# A Helical Minibinder for a PIN-like Domain

The target, a PIN-like domain-containing protein from Gammaproteobacteria, was represented by this sequence: MRFIFVDAENIGLKEVEPIEAAVSDKVFVFSKNEAIKSVCERKLFLYISSYPTGSNQADFYLIGNLVGIIASLTNGQKEVCEFVLYSRDNSLVTAFAFQCKLHKVKQKIALEPKEQKVIAPIKPEKTLDQKIFELLKTPMSSEAMRVKLKSPKPDFTRAMNTLIKSNKIQRSPKSQKNWVRA

The starting design was a 72-residue minibinder: SELEELERALGFLRQILRWFREDLEKIRRMKPSLISPESKRRKLRRRQEAYDGFLAEYEDALREYEEEKRRQ

The two are predicted to dock like this:
């Protein structure tokens, strides 16, 4: 038997509607939204709206219901039950998982956390030295590197000499025409 | 105590039975425009079967509770 907790204030109508449950599953949907109430009526989900209006009030009530159900279980019942959460709210996911671990019940977090797009910090533009060093993750000749980087020969020669002097690159032992990282 | 644990198990099974009774009533009220008669009969049968299974578990737990109560 699964107890499925849906943080519908977090995931919204479009993600509540495709949730599937077996006959033996009990689905608890935390929302004050009338369209979500209609989905719950059609899908036989329990619509829970009796929590106060305010920040995180649905989350607090969800955790309260989770712990209340767990506290009503015998050890034998805990072994045959699973507690599932539908939410991308990291604080709620952490609290839900902690309670399930603390009480030794099976759990599943059904949704992947919101992937923060890593907006790479604005990096300083790479120097020619750094560009050469990165190209040499595979052996390359000086000419191949210079062509690929579209670097004037004087600038390229200076960058190469800097890397050689600092012992960051060397001639390939296998081929003298190629450079490798040292 | 063993009686307290049995009382909790009975309380939980009563809650499960209430949820299934509510589901059965919701299915019975579904309009023909929402669900075909065949689909409605199938949903009712599946929910009734699950209810009957939990009712049997409840009756077994109630017998165990009454036996333990007599020992104390």

The site centred on strand residues of the target, including Met1, Phe3, Lys26 and Phe28. Around them lay the target's Ala71 to Gln77 segment, a loop bearing Val23 and Ser24, and a patch formed by Arg42 and Leu44. The binder met this surface with two helices and the loop between them.

All structures and binding effects described here were computed, not measured. Each mutant was compared with the parent, meaning the best design up to that point.

## The first helix across the site

Changing binder Arg8 to Val had a strongly negative predicted effect. The arginine, early in the first helix, had donated a hydrogen bond to the backbone of target Ala71, and the mutant could not be placed reliably on the target. Valine is short and has no side-chain donor, so lost reach and hydrogen bonding were plausible causes.

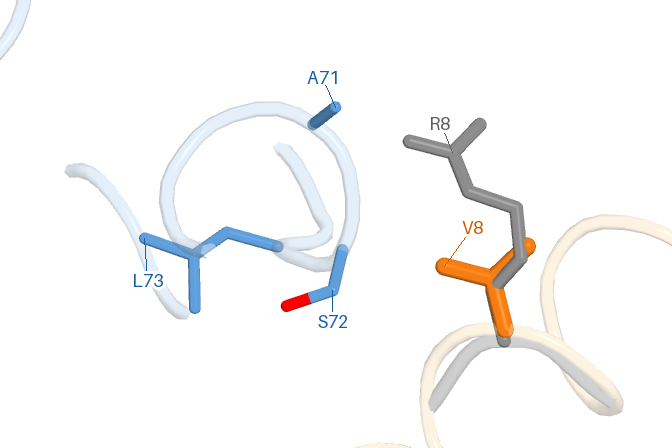
Binder Arg8 (gray) to Val (orange), overlaid on the parent's pose, with target Ala71, Ser72 and Leu73 (blue). Dashes in these pictures mark polar contacts in a single prediction; the text follows the consensus of the predictions, so the two can differ.

Replacing binder Phe12 with Ala was predicted to diminish binding greatly. One turn along the helix, the ring had nestled among target Phe3, Leu73 and Gln77. No dependable complex emerged without it, probably because a methyl group could not fill this largely hydrophobic space.

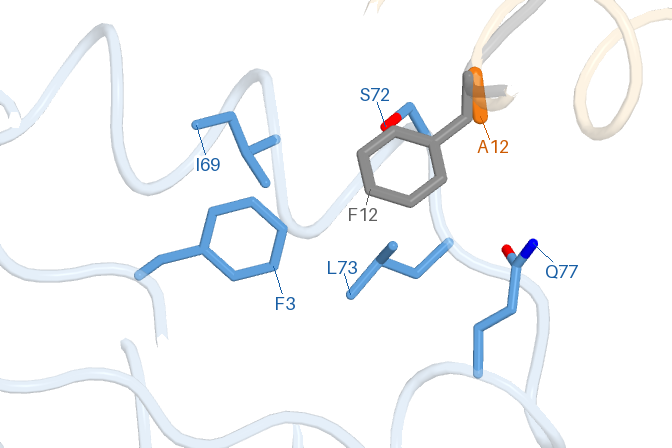
Binder Phe12 to Ala, overlaid on the parent's pose, near target Phe3, Leu73 and Gln77.

The substitution of binder Ala9 to Leu left the modelled interaction essentially unchanged. Both side chains only grazed target Thr74 and Gln77, suggesting a peripheral position where extra bulk found little to cover. Alanine was retained.

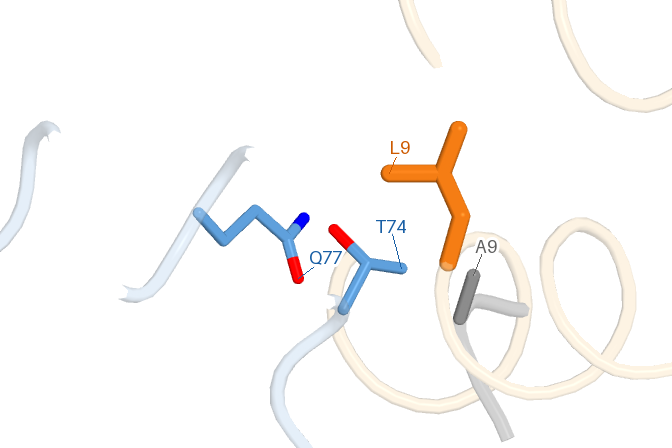
Binder Ala9 to Leu, beside target Thr74 and Gln77.

With binder Lys26 changed to Ile, the modelled interaction became much weaker. This lysine, late in the first helix, had rested against target Leu44, whereas the mutant's placement was uncertain. The flexible methylene chain of lysine can serve as a hydrophobic surface, and the shorter, β-branched isoleucine may have been unable to reproduce its fit.

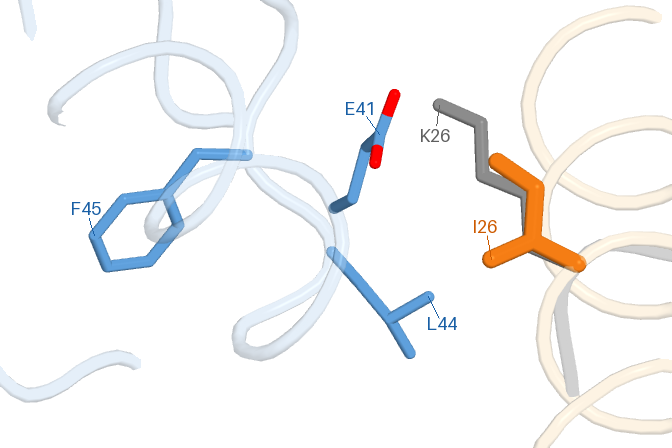
Binder Lys26 to Ile, overlaid on the parent's pose, with target Glu41, Leu44 and Phe45.

## The target's Val23 loop and Ala71 segment

The binder's Phe20 to Val mutant underperformed in silico. Phenylalanine had extended from the first helix to target Val23, but valine kept no consistent contact with the target. Hydrophobic character apparently did not suffice without the size to span the gap.

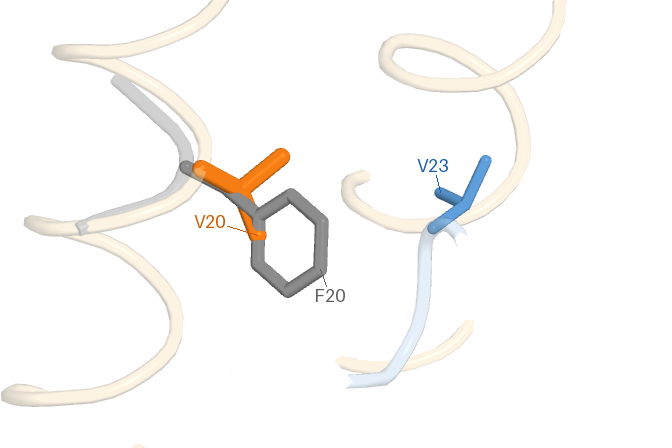
Binder Phe20 to Val, with target Val23.

In the binder's second helix, Arg46 to Glu was predicted to boost binding. Both residues lay against target Val23, so the contacts did not explain the gain. Reversing the charge may have eased repulsion within an arginine-rich stretch of the binder. This mutant became the parent, and Glu46 was carried forward.

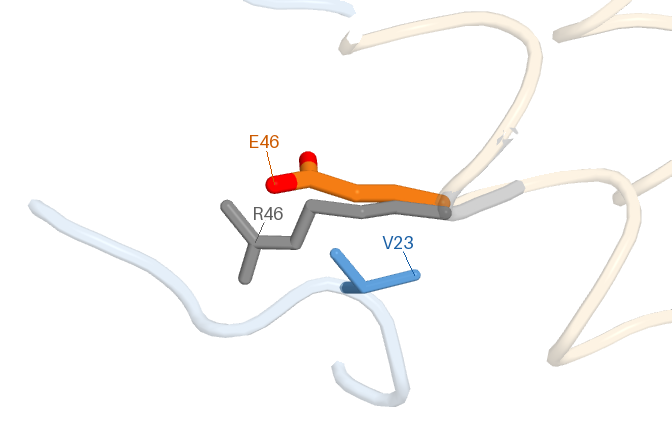
Binder Arg46 to Glu, with target Val23.

On this background, binder Arg8 to Glu had a negative predicted effect. In the new parent, arginine only skimmed target Ala71, Ser72, Leu73 and Thr74; glutamate remained loosely beside Ser72 to Thr74 but no longer reached Ala71. A carboxylate cannot donate hydrogen bonds, which probably made it a poor partner for the backbone carbonyls there.

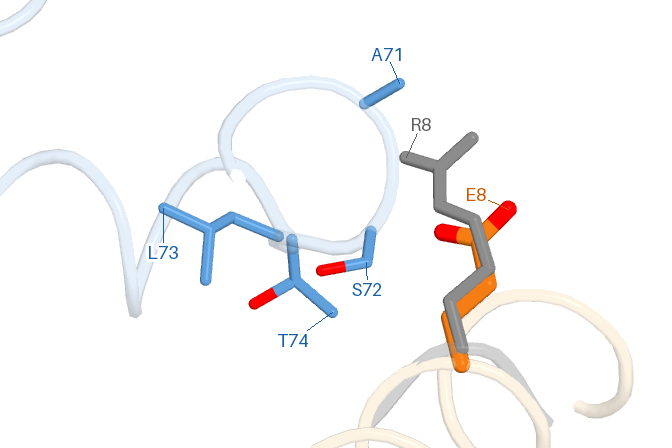
Binder Arg8 to Glu, alongside target Ala71, Ser72, Leu73 and Thr74.

Substituting binder Phe20 with Asp weakened the modelled interaction. The contact with target Val23 gave way to a salt bridge with target Lys26. Binder Arg47 also gained a hydrogen bond to the target's Val23 backbone, but came close to the like charge of target Lys26. The new polar bonds seemingly failed to repay this repulsion and, as in the valine mutant, the loss of the ring.

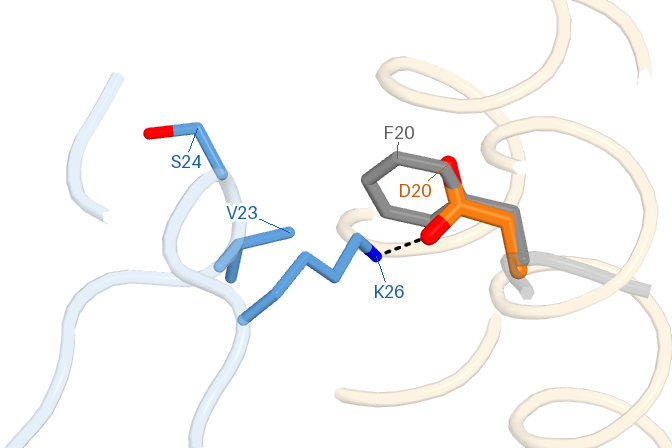
Binder Phe20 to Asp, with target Val23, Ser24 and Lys26.

The predicted effect of binder Ala50 to Met was neutral. Alanine, in the second helix, had scarcely reached target Val23, while methionine settled against both Val23 and Ser24. However, binder Phe20 lost its own contact with target Val23, so one contact may simply have replaced another. The substitution was not kept.

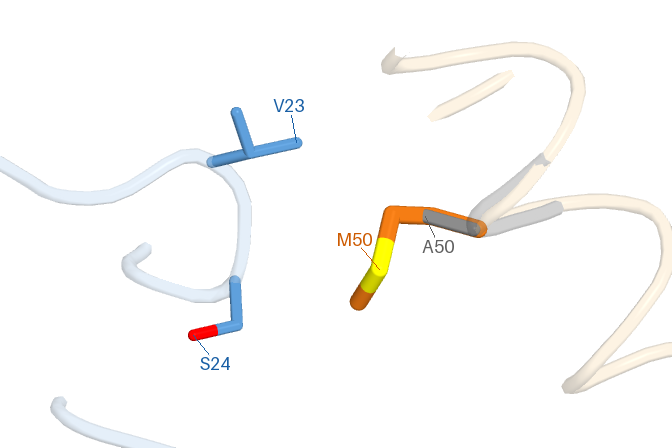
Binder Ala50 to Met, with the parent overlaid on the mutant's pose, near target Val23 and Ser24.

## The target's strands and flanking loops

The binder's Ile16 to Gln mutant performed about as well as the parent in silico. Isoleucine, midway along the first helix, had leaned on target Met1, and glutamine made only glancing contact with target Met1 and Lys26. The hydrophobic contact therefore seemed to contribute little, although Ile16 stayed in the parent.

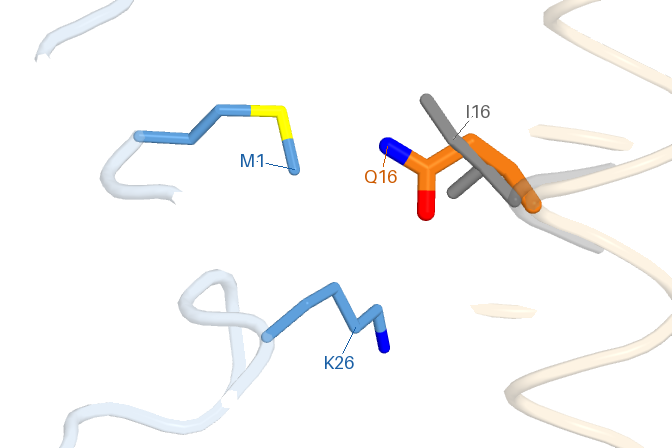
Binder Ile16 to Gln, with target Met1 and Lys26.

Changing binder Arg47 to Leu was predicted to diminish binding. Leucine preserved this second-helix contact with target Val23, but other contacts shifted: binder Phe20 moved from target Val23 to Ser24, and binder Asp23 came against target Leu44. The penalty may have arisen from this rearrangement, showing why a substitution must be judged beyond its immediate partner.

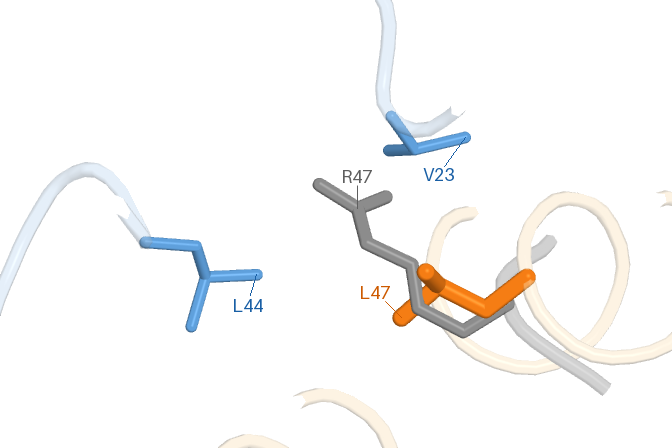
Binder Arg47 to Leu, with target Val23 and Leu44.

In the binder's connecting loop, Met30 to Val made the modelled interaction far weaker. Methionine had lain against target Leu44, whereas valine found no lasting partner. The branched side chain was probably too short to reach that hydrophobic surface from the loop.

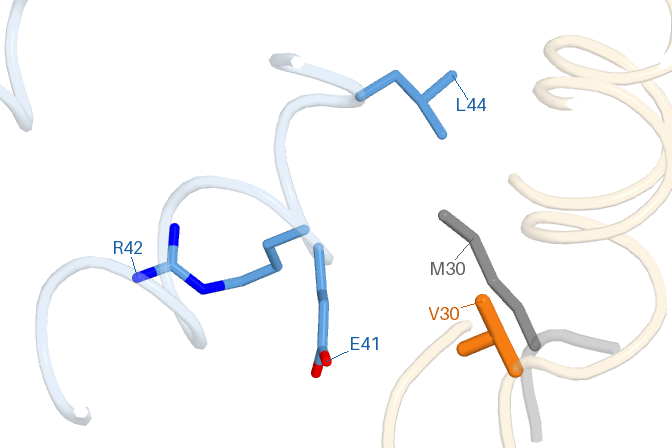
Binder Met30 to Val, near target Glu41, Arg42 and Leu44.

The binder's Phe12 to Lys mutant underperformed by a wide margin in silico. Once the ring that met target Phe3, Leu73 and Gln77 was gone, no trustworthy binding arrangement was found. Lysine offered more length than alanine but brought a charge to a largely nonpolar patch. Together, the two mutants suggested a need for hydrophobic bulk.

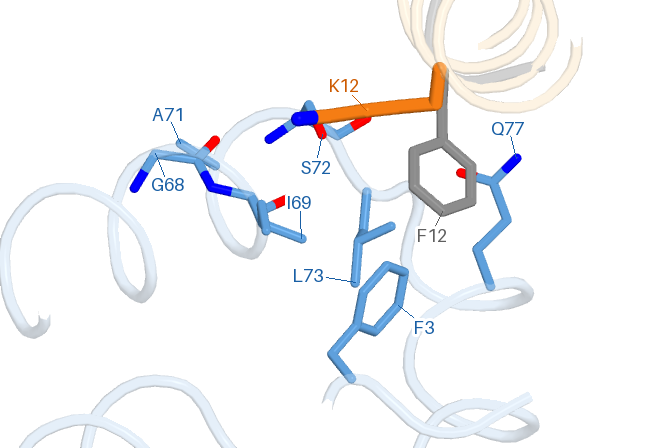
Binder Phe12 to Lys, overlaid on the parent's pose, with target residues including Phe3, Leu73 and Gln77.

## The two ends of the interface

For binder Arg8 to Thr, the predicted effect was strongly negative. Arginine had brushed target Ala71 through Thr74, and the mutant had no well-defined position on the target. Threonine can donate a hydrogen bond, yet it fared like valine. Their shared short, β-branched shape, which limits reach and suits helices poorly, was the likely liability.

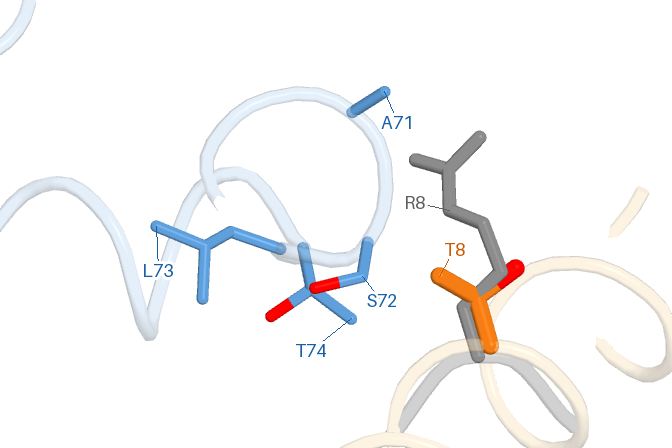
Binder Arg8 to Thr, overlaid on the parent's pose, with target Ala71, Ser72, Leu73 and Thr74.

Exchanging binder Met30 for Phe made little difference to predicted binding. The ring maintained methionine's contact with target Leu44. Set beside the valine result, this implied that sufficient hydrophobic reach mattered more than exact shape. The parent kept methionine.

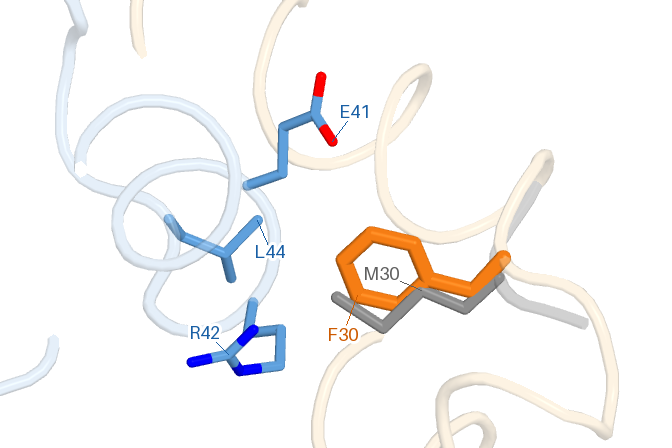
Binder Met30 to Phe, near target Glu41, Arg42 and Leu44.

The binder's Arg8 to Lys mutant outperformed the parent in silico. Where arginine had made only light contact, lysine formed hydrogen bonds to the backbones of target Ala71 and Leu73 and rested against target Ser72. A compact ammonium group on a long, flexible chain apparently fitted these carbonyls better than the broad guanidinium group did. Lys8 was adopted.

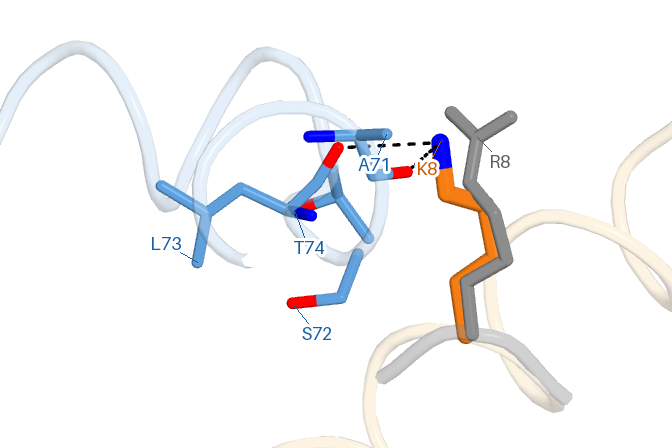
Binder Arg8 to Lys, alongside target Ala71, Ser72, Leu73 and Thr74.

## The interface as a whole

The best design combined Arg46 to Glu with Arg8 to Lys and far outperformed the starting binder in silico: SELEELEKALGFLRQILRWFREDLEKIRRMKPSLISPESKRRKLRERQEAYDGFLAEYEDALREYEEEKRRQ

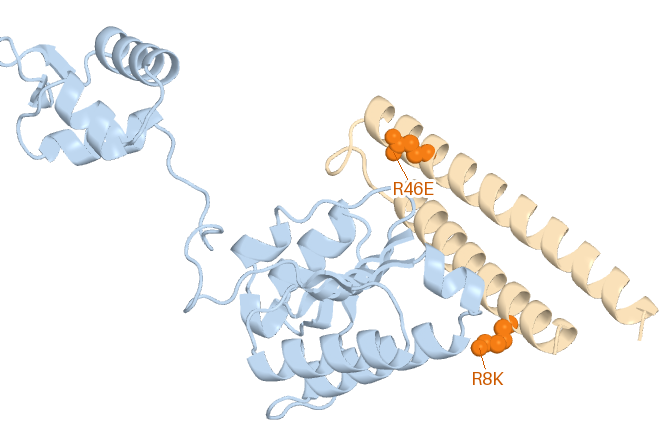
The final complex, with the target in pale blue, the binder in pale orange, and the substituted binder side chains Lys8 and Glu46 as orange spheres.

The predictions favored a binder that held both ends of the site. At one end, binder position 8 called for a long, positively charged donor, preferably lysine, directed at the backbone of target Ala71 and Leu73. Beside it, position 12 called for a large hydrophobe such as phenylalanine against target Phe3 and Leu73. At the other end, target Leu44 was best met by long binder side chains: lysine at position 26 and methionine or phenylalanine at position 30.

Around target Val23, the preferred binder residues were Phe20, Glu46 and Arg47, while positions 9, 16 and 50 tolerated the substitutions tried. In the centre, binder Trp19 covered target Phe3, Lys26 and Phe28, and binder Asp23 formed a salt bridge with target Lys26, although neither binder residue was varied to test its importance.

Above all, the predictions favored keeping reach and hydrophobic cover. That meant avoiding β-branched residues at binder positions 8, 26 and 30, small or charged replacements for the rings at 12 and 20, a negative charge at 8, and leucine at 47.